Side-chain recognition between a nanobody and an Mrr domain protein

The target was a restriction endonuclease type IV Mrr domain-containing protein from unclassified Candidatus Bathyarchaeota.

Target sequence: MRPTGGQGIRHTLYELVSTYFRQRGYQIEEDPLLEGNSGIPHKFHLLIKKGNQQHLVKVLDWKRTVGVNMVINMDRASADVGFHNPIMTSEKFSGHAKAYANRRGVKLLTKLEIIRGLG

Starting nanobody, numbered sequentially along the chain: QVQLQESGGGLVQAGGSLRLTCALSERTSDDYVLGWFRQPPGKEREFVASLFLDDDRTHYTDSVKGRFTISRDNAENTLYLQMNSLKTEDTAVYYCAAWLEWGTDSDDPRFYWGQGTQVTVSS

Here is the predicted structure of the unmutated complex.
């Protein structure tokens, strides 16, 4: 199922992120499973769509700092399934993760940024 | 450090069935994907099937859909590959694998591999 189950997730990062993108006019497909050009399947939390924009989203609902290796893995997984500019959300990201994401066009959103964007 | 050990390989006639077993040395977290790869003679190792531990969703390469079934036994910490309607093209060394979808913060490997078990399908 989803990482936290259905009705119990209204205060989870996943629920906050979903609301954040819906308020911005994105349509959301949950739990996409996509076969990569490599033959390896990749699973993501959301595929968000608005006009011509399509972005894969990964939600890392944990307290530890997200390092660069995890951002590299998202970048590679998104590219393998043919999508650009993937989005990662979590509590916080390391300086190396931010630098890599900026160079590669991976958007990093912190929980604080999401909460502030909800109002 | 998860260790994986395959068993159940062998010689089988085309059209037959074979069940591969992979014993894991310890229970992995739900962040892992378990799966099977194979290396046919003279070719690179290729993906066969995967099982996502967090939601039990499965995925198969096109050439095995409808013929192969991946499953697990949580109590025995065991992964299976049921192979039906085998073809000579299925001849390969089959590897069990466990990998973290999202990697780790440490130097630990992203993938853990078994030693492989030979499956030979004769006509």
């Amino acid at each position: 199922m989803r990482p936290t189950g259905g009705q119990g997730i209204r205060h989870t990062l996943y629920e906050l992120v979903s609301t954040y993108f819906r308020q911005r006019g994105y349509q959301i497909e949950e739990d996409p499973l996509l076969e990569g050009n490599s033959g390896i399947p990749h699973k993501f939390h959301l595929l968000i769509k608005k006009g011509n924009q399509q972005h894969l989203v990964k939600v890392l609902d944990w307290k530890r700092t997200v390092g660069v290796n995890m951002v590299i893995n998202m970048d590679r997984a998104s590219a393998d399934v043919g999508f650009h500019n993937p989005i990662m959300t979590s509590e916080k990201f390391s300086g190396h993760a931010k630098a890599y994401a900026n160079r590669r066009g991976v958007k990093l959103l912190t929980k604080l940024e999401i909460i502030r964007g909800l109002g | 450090q998860v260790q994986l050990q395959e068993s159940g390989g062998g010689l089988v006639q085309a059209g037959g069935s074979l069940r591969l077993t992979c014993a894991l040395s310890e229970r992995t977290s739900d962040d892992y994907v378990l799966g099977w790869f194979r290396q046919p003679p003279g070719k690179e190792r290729e993906f066969v099937a995967s099982l996502f531990l967090d939601d039990d969703r499965t995925h198969y390469t096109d050439s095995v859909k409808g013929r192969f079934t991946i499953s697990r036994d949580n109590a025995e910490n065991t992964l299976y590959l049921q192979m039906n309607s085998l073809k000579t093209e299925d001849t390969a060394v089959y590897y069990c694998a466990a990998w973290l979808e999202w990697g780790t913060d440490s130097d630990d490997p992203r993938f853990y591999w078994g030693q492989g078990t030979q499956v030979t399908v004769s006509s």

Every structure and outcome described here came from prediction, and nothing about binding was measured.

Trial 1. The edit p.Asp54Met, in the binder's CDR2 loop, was expected to reduce affinity sharply relative to the starting design. Asp54 had formed a salt bridge with target Lys43, whereas the methionine variant could not be placed on the target with confidence. Methionine offers no charge to pair with a lysine, which probably accounted for the loss. The starting design remained the current lead.

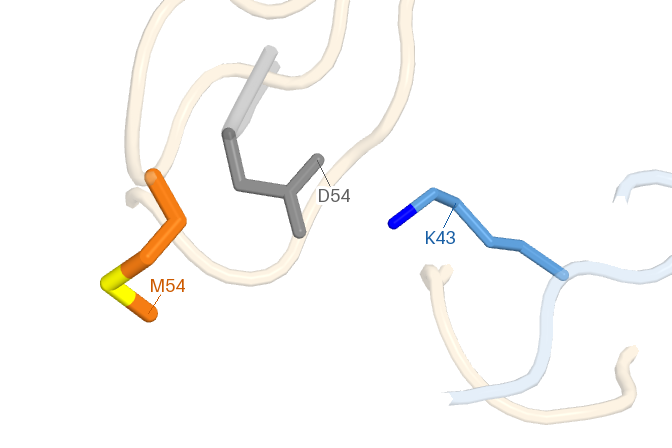
The edit p.Asp54Met beside target Lys43, with the old side chain in gray, the new one in orange and the target residue in blue. In every panel, a dashed line is a polar contact in that particular model; a bond that most other predictions lack is treated as absent in the text.

Trial 2. Also in CDR2, p.Phe52Tyr brought a large fall in expected affinity and was set aside. Phe52 had rested against target Leu33, Pro41 and Lys43, whose hydrocarbon portions suit a nonpolar ring. No reliable binding mode emerged with tyrosine. Since the two side chains differ only by a hydroxyl, the site seemed to lack either room or a hydrogen-bonding partner for that group.

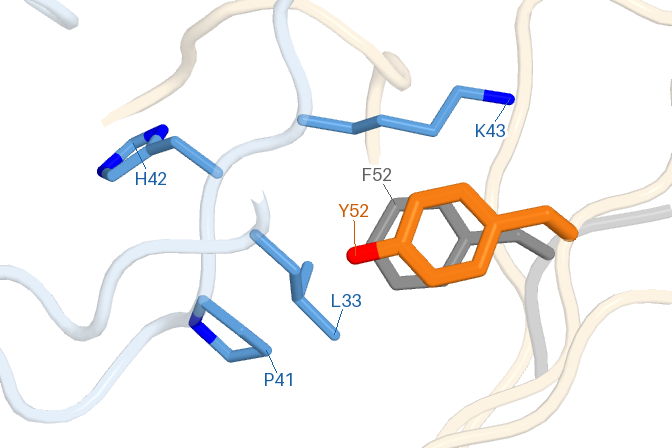
The edit p.Phe52Tyr with target Leu33, Pro41, His42 and Lys43.

Trial 3. The CDR2 edit p.Asp55Asn was expected to reduce affinity greatly, leaving the current lead unchanged. Like its neighbor Asp54, binder Asp55 had been paired with target Lys43, and without it the complex became uncertain. Asparagine keeps roughly the shape of aspartate but is neutral. The result therefore suggested that the charge itself mattered, and that Asp54 could not compensate.

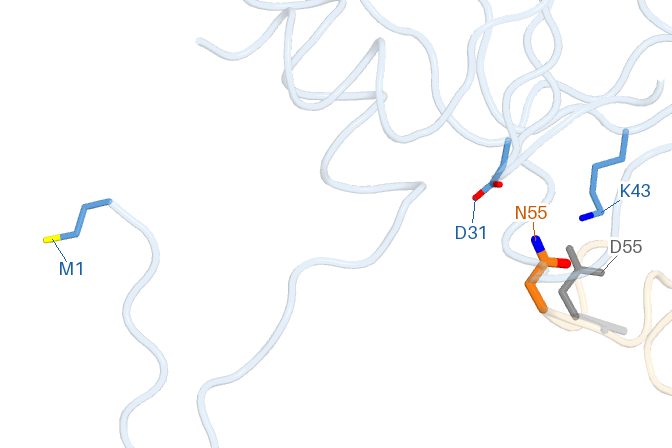
The edit p.Asp55Asn with target Met1, Asp31 and Lys43.

Trial 4. Expected affinity dropped steeply with p.Phe52Asp in CDR2, and the edit was discarded. It removed the ring that had covered target Leu33, Pro41 and Lys43, and no dependable arrangement of the two proteins was found. Another acid near the lysine might look attractive, but a short, charged side chain was probably a poor cover for this mostly nonpolar patch.

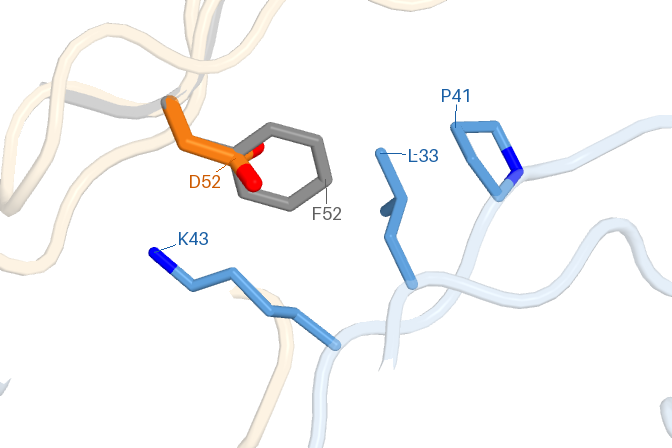
The p.Phe52Asp variant laid onto the current lead's pose, with target Leu33, Pro41 and Lys43.

Trial 5. Further along CDR2, p.His59Leu was expected to reduce affinity by a wide margin and was not kept. His59 had hydrogen-bonded to target Glu35 while lying against both that residue and Pro41. The leucine variant had no well-defined position on the target. Leucine is branched and nonpolar, so the loss of the flat ring, of its polarity or of both could have been responsible.

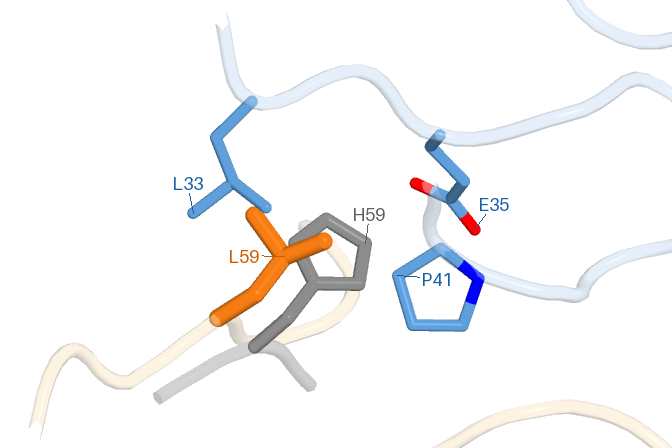
The edit p.His59Leu with target Leu33, Glu35 and Pro41.

Trial 6. In the binder's CDR3 loop, p.Asp107Gly was expected to enhance affinity, and the variant became the current lead. Neither the aspartate nor the glycine touched the target consistently. Nearby, binder Asp105 gained contact with target Gly67, while binder Trp102 stopped packing against target Asn73. These shifts did not clearly explain the gain. Glycine may have allowed a more suitable loop conformation, or removing a charge may have eased repulsion within an acidic stretch of the loop.

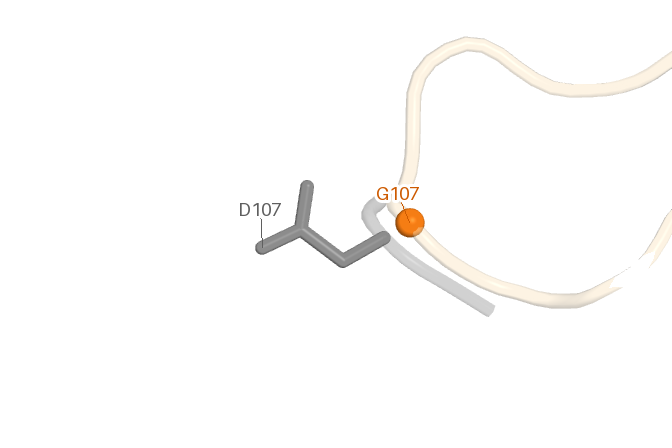
The edit p.Asp107Gly, with no target residue near enough to be drawn.

Trial 7. A severe reduction in affinity was predicted for p.Arg57Ser in CDR2, so the current lead kept its arginine. Arg57 had donated a hydrogen bond to the backbone of target Asp31 and lain along target Leu33. With serine, the prediction no longer settled on a credible complex. Serine can form hydrogen bonds, but it was probably too short to reach that backbone or to cover the leucine.

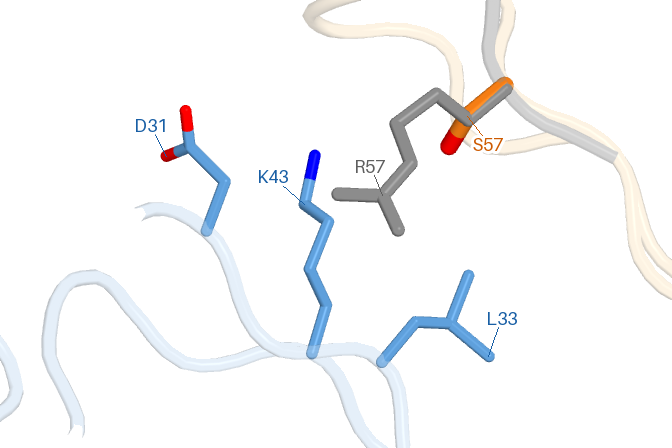
The p.Arg57Ser variant laid onto the current lead's pose, with target Asp31, Leu33 and Lys43.

Trial 8. The CDR3 edit p.Trp102Phe was expected to enhance affinity and was carried forward alongside Gly107. In the preceding lead, Trp102 had leaned on target Lys58 and made a backbone hydrogen bond to Asn73. Phe102 preserved these interactions and also packed against target Phe44, Met70, Asn73 and Met74. The smaller ring apparently fitted more snugly between the target's strands and helix, an example of fit mattering more than bulk.

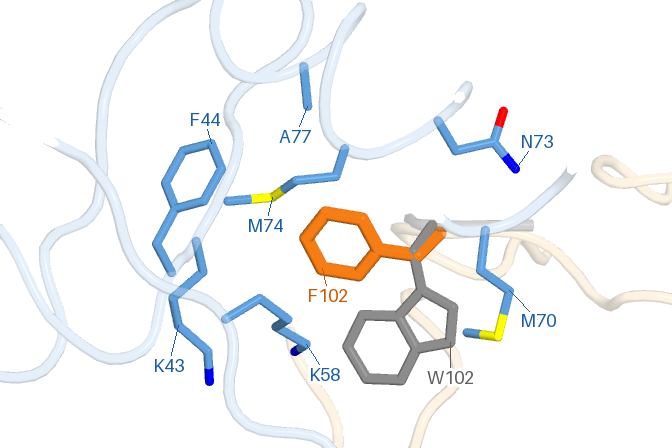
The edit p.Trp102Phe with target Lys43, Phe44, Lys58, Met70, Asn73, Met74 and Ala77.

Trial 9. Together, p.His59Tyr in CDR2 and p.Gly103Pro and p.Thr104Arg in CDR3 were expected to enhance affinity, and all three entered the current lead. His59 had by then been contacting only target Pro41, whereas Tyr59 reached Leu33 as well. Gly103 had merely grazed target Met70 and Asn73, and Thr104 had brushed Asn69 and Met70. Now Pro103 made a backbone hydrogen bond to target Asn73, and Arg104 made one to Asn69. Arg104 also lay against target Arg64 despite their shared positive charge. Further backbone hydrogen bonds joined binder Ser106 and Asp108 to target Asn73, and binder Gly107 to target Arg76. In exchange, binder Phe47 lost contact with target Gly39, and Phe102 gave up target Phe44 and its hydrogen bond to Asn73. Proline may have stiffened CDR3 in a shape that matched the helix, although this trial could not apportion credit among the edits.

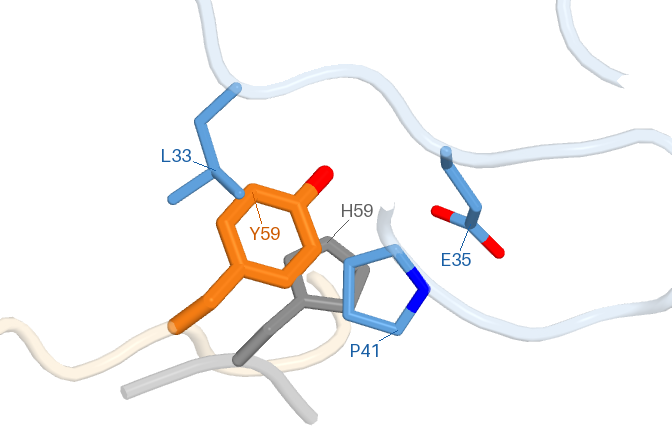
The edit p.His59Tyr with target Leu33, Glu35 and Pro41.

Trial 10. The CDR2 combination of p.Ser50Pro, p.Asp54Glu and p.Tyr59Ser was expected to reduce affinity substantially and was dropped. Ser50 had only skimmed target Pro41, Asp54 had paired with Lys43, and Tyr59 had covered Leu33 and Pro41. The variant yielded no trustworthy model of the complex. Proline could have distorted the backbone, glutamate could have carried the charge too far out, and serine could have left the nonpolar patch exposed, but these effects were not separable.

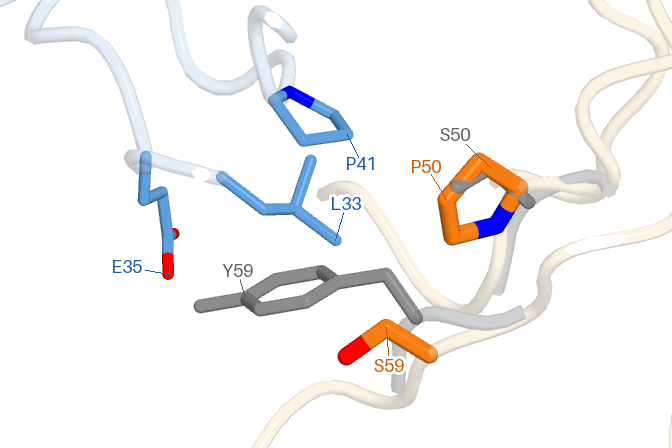
The edits p.Tyr59Ser and p.Ser50Pro laid onto the current lead's pose, with target Leu33, Glu35 and Pro41.

Trial 11. With p.Ser106Val in CDR3, expected affinity fell far below that of the current lead, which was retained. Ser106 had made a backbone hydrogen bond to target Asn73, and the valine variant's placement was uncertain. That contact alone did not explain the result, because valine has the same backbone groups. Its branched side chain may have crowded the interface or disfavored the local loop shape.

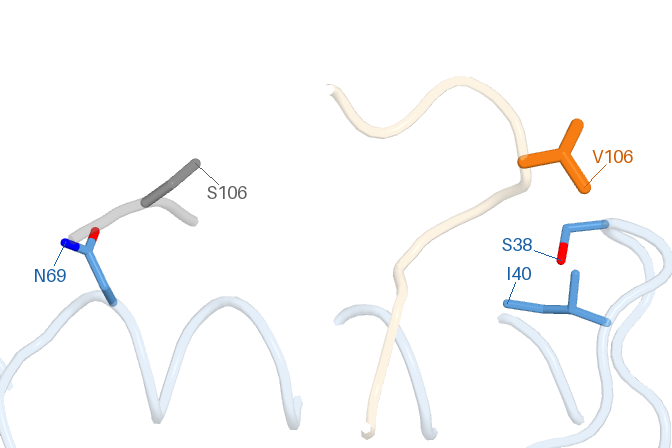
The p.Ser106Val variant laid onto the current lead's pose, with target Ser38, Ile40 and Asn69.

Trial 12. The CDR2 reversion p.Tyr59His was expected to leave affinity about the same, and Tyr59 stayed in the current lead. Histidine kept the contact with target Pro41 but not with Leu33. Elsewhere, binder Phe47 regained target Gly39, Glu101 gained a backbone hydrogen bond to target Asn73, and Pro103 traded its bond to Asn73 for packing against target Met70. Binder Arg104 lost its packing against target Arg64 and its bond to Asn69. Either ring thus seemed adequate at position 59, implying that the gain in trial 9 came mainly from one or both CDR3 edits.

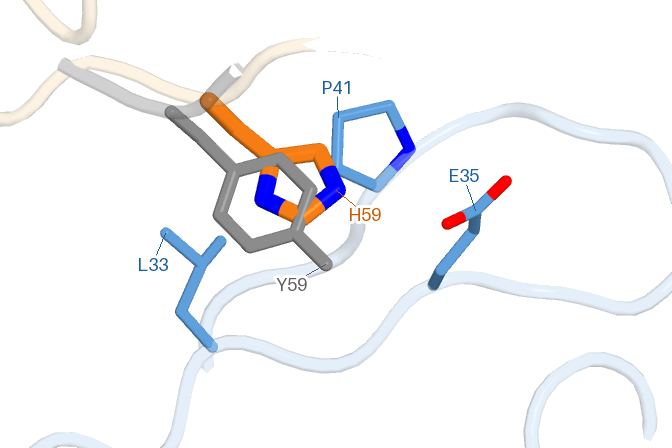
The edit p.Tyr59His with target Leu33, Glu35 and Pro41.

Trial 13. Combining p.Arg57Asn in CDR2 with p.Phe102Leu and p.Asp108Leu in CDR3 was expected to reduce affinity heavily, and none was adopted. Arg57 had engaged target Leu33 and the Asp31 backbone, while Phe102 had nestled among target Lys58, Met70, Asn73 and Met74. Asp108 had formed a salt bridge with target Arg76 and a backbone hydrogen bond to Asn73. No convincing complex was predicted afterward. The loss of a long side chain, an aromatic ring or a complementary charge could each have contributed.

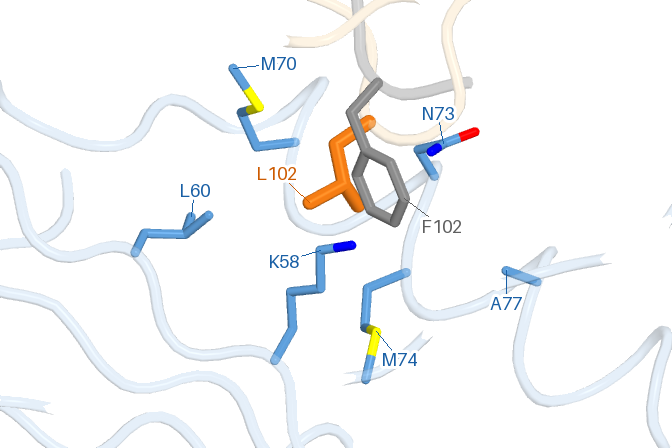
The edit p.Phe102Leu with target Lys58, Leu60, Met70, Asn73, Met74 and Ala77.

Trial 14. The edits p.Phe52Met and p.Tyr59Met in CDR2, with p.Gly107Tyr in CDR3, produced a large drop in expected affinity, and the current lead stood. Both rings had lain over target Leu33 and Pro41, with Phe52 also touching Lys43. Gly107 had made backbone hydrogen bonds to target Asn69 and Arg76. The variant could not be positioned reliably. Flexible methionines may have been poor substitutes for flat rings, and tyrosine may have been too bulky where the loop approached the helix, but no single edit could be blamed.

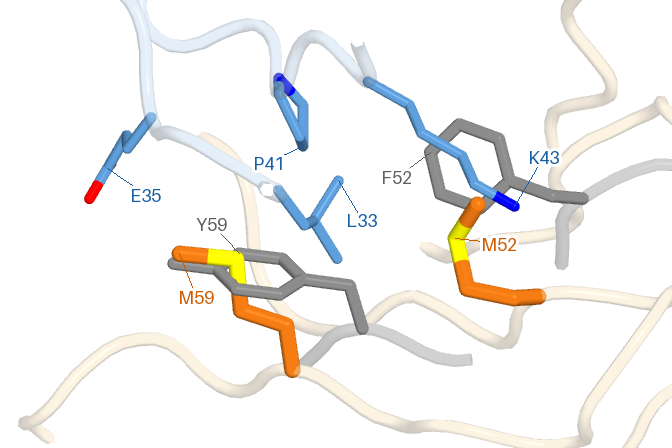
The edits p.Tyr59Met and p.Phe52Met with target Leu33, Glu35, Pro41 and Lys43.

Trial 15. The CDR3 edit p.Glu101Asn was expected to reduce affinity greatly and was not carried forward. Glu101 had lain against target His42 and hydrogen-bonded to it, whereas Asn101 bonded to the backbone of target Lys43. Binder Pro103 also lost its backbone hydrogen bond to target Asn73, and Arg104 parted from target Arg64. The shorter, neutral side chain thus found another partner, but apparently at the cost of unsettling the neighboring part of the loop.

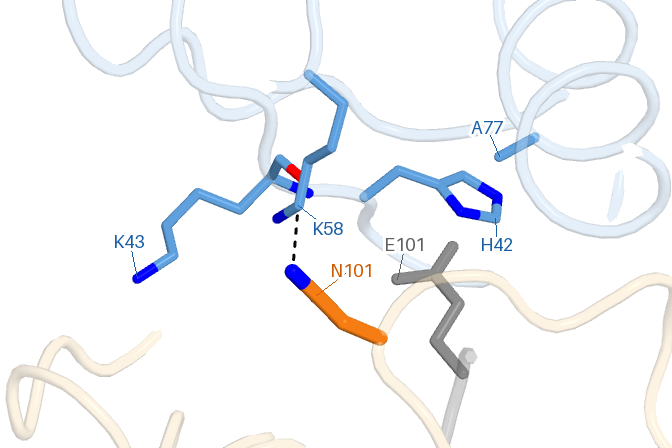
The edit p.Glu101Asn with target His42, Lys43, Lys58 and Ala77.

The best design overall was that of trial 9, carrying p.His59Tyr, p.Trp102Phe, p.Gly103Pro, p.Thr104Arg and p.Asp107Gly. Collectively, these edits were expected to enhance affinity greatly over the start, although the interface was predicted with only moderate confidence.

Final nanobody: QVQLQESGGGLVQAGGSLRLTCALSERTSDDYVLGWFRQPPGKEREFVASLFLDDDRTYYTDSVKGRFTISRDNAENTLYLQMNSLKTEDTAVYYCAAWLEFPRDSGDPRFYWGQGTQVTVSS

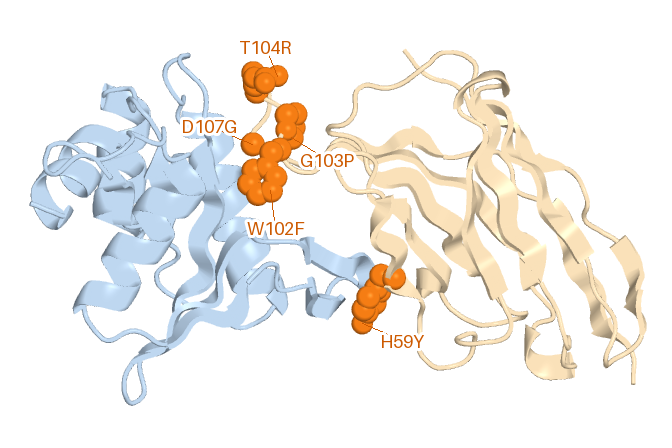
The whole final complex, with the target in pale blue, the binder in pale orange and the side chains that differ from the start as orange spheres.

Along the target's strands, the predictions favored keeping the chemistry of the binder's CDR2. That meant aspartates at 54 and 55 for target Lys43, phenylalanine at 52 over target Leu33 and Pro41, arginine at 57 to reach the target Asp31 backbone, and histidine or tyrosine at 59. Binder Phe37 and Phe111 also covered target Ile40, and Phe47 met target Pro41, although these positions were never varied.

In CDR3, the predictions favored glutamate at 101 for target His42, phenylalanine over tryptophan at 102, and glycine over aspartate at 107. The preferred loop hydrogen-bonded through its backbone to target Asn69, Asn73 and Arg76. It kept a small serine at 106, carried Pro103 and Arg104, which were tested only together, and placed Asp108 opposite target Arg76. The changes to avoid, on these predictions, were neutralizing the acids at 54, 55 or 101, adding polarity at 52, shortening residue 57, replacing the ring at 59 with leucine, and introducing valine at 106.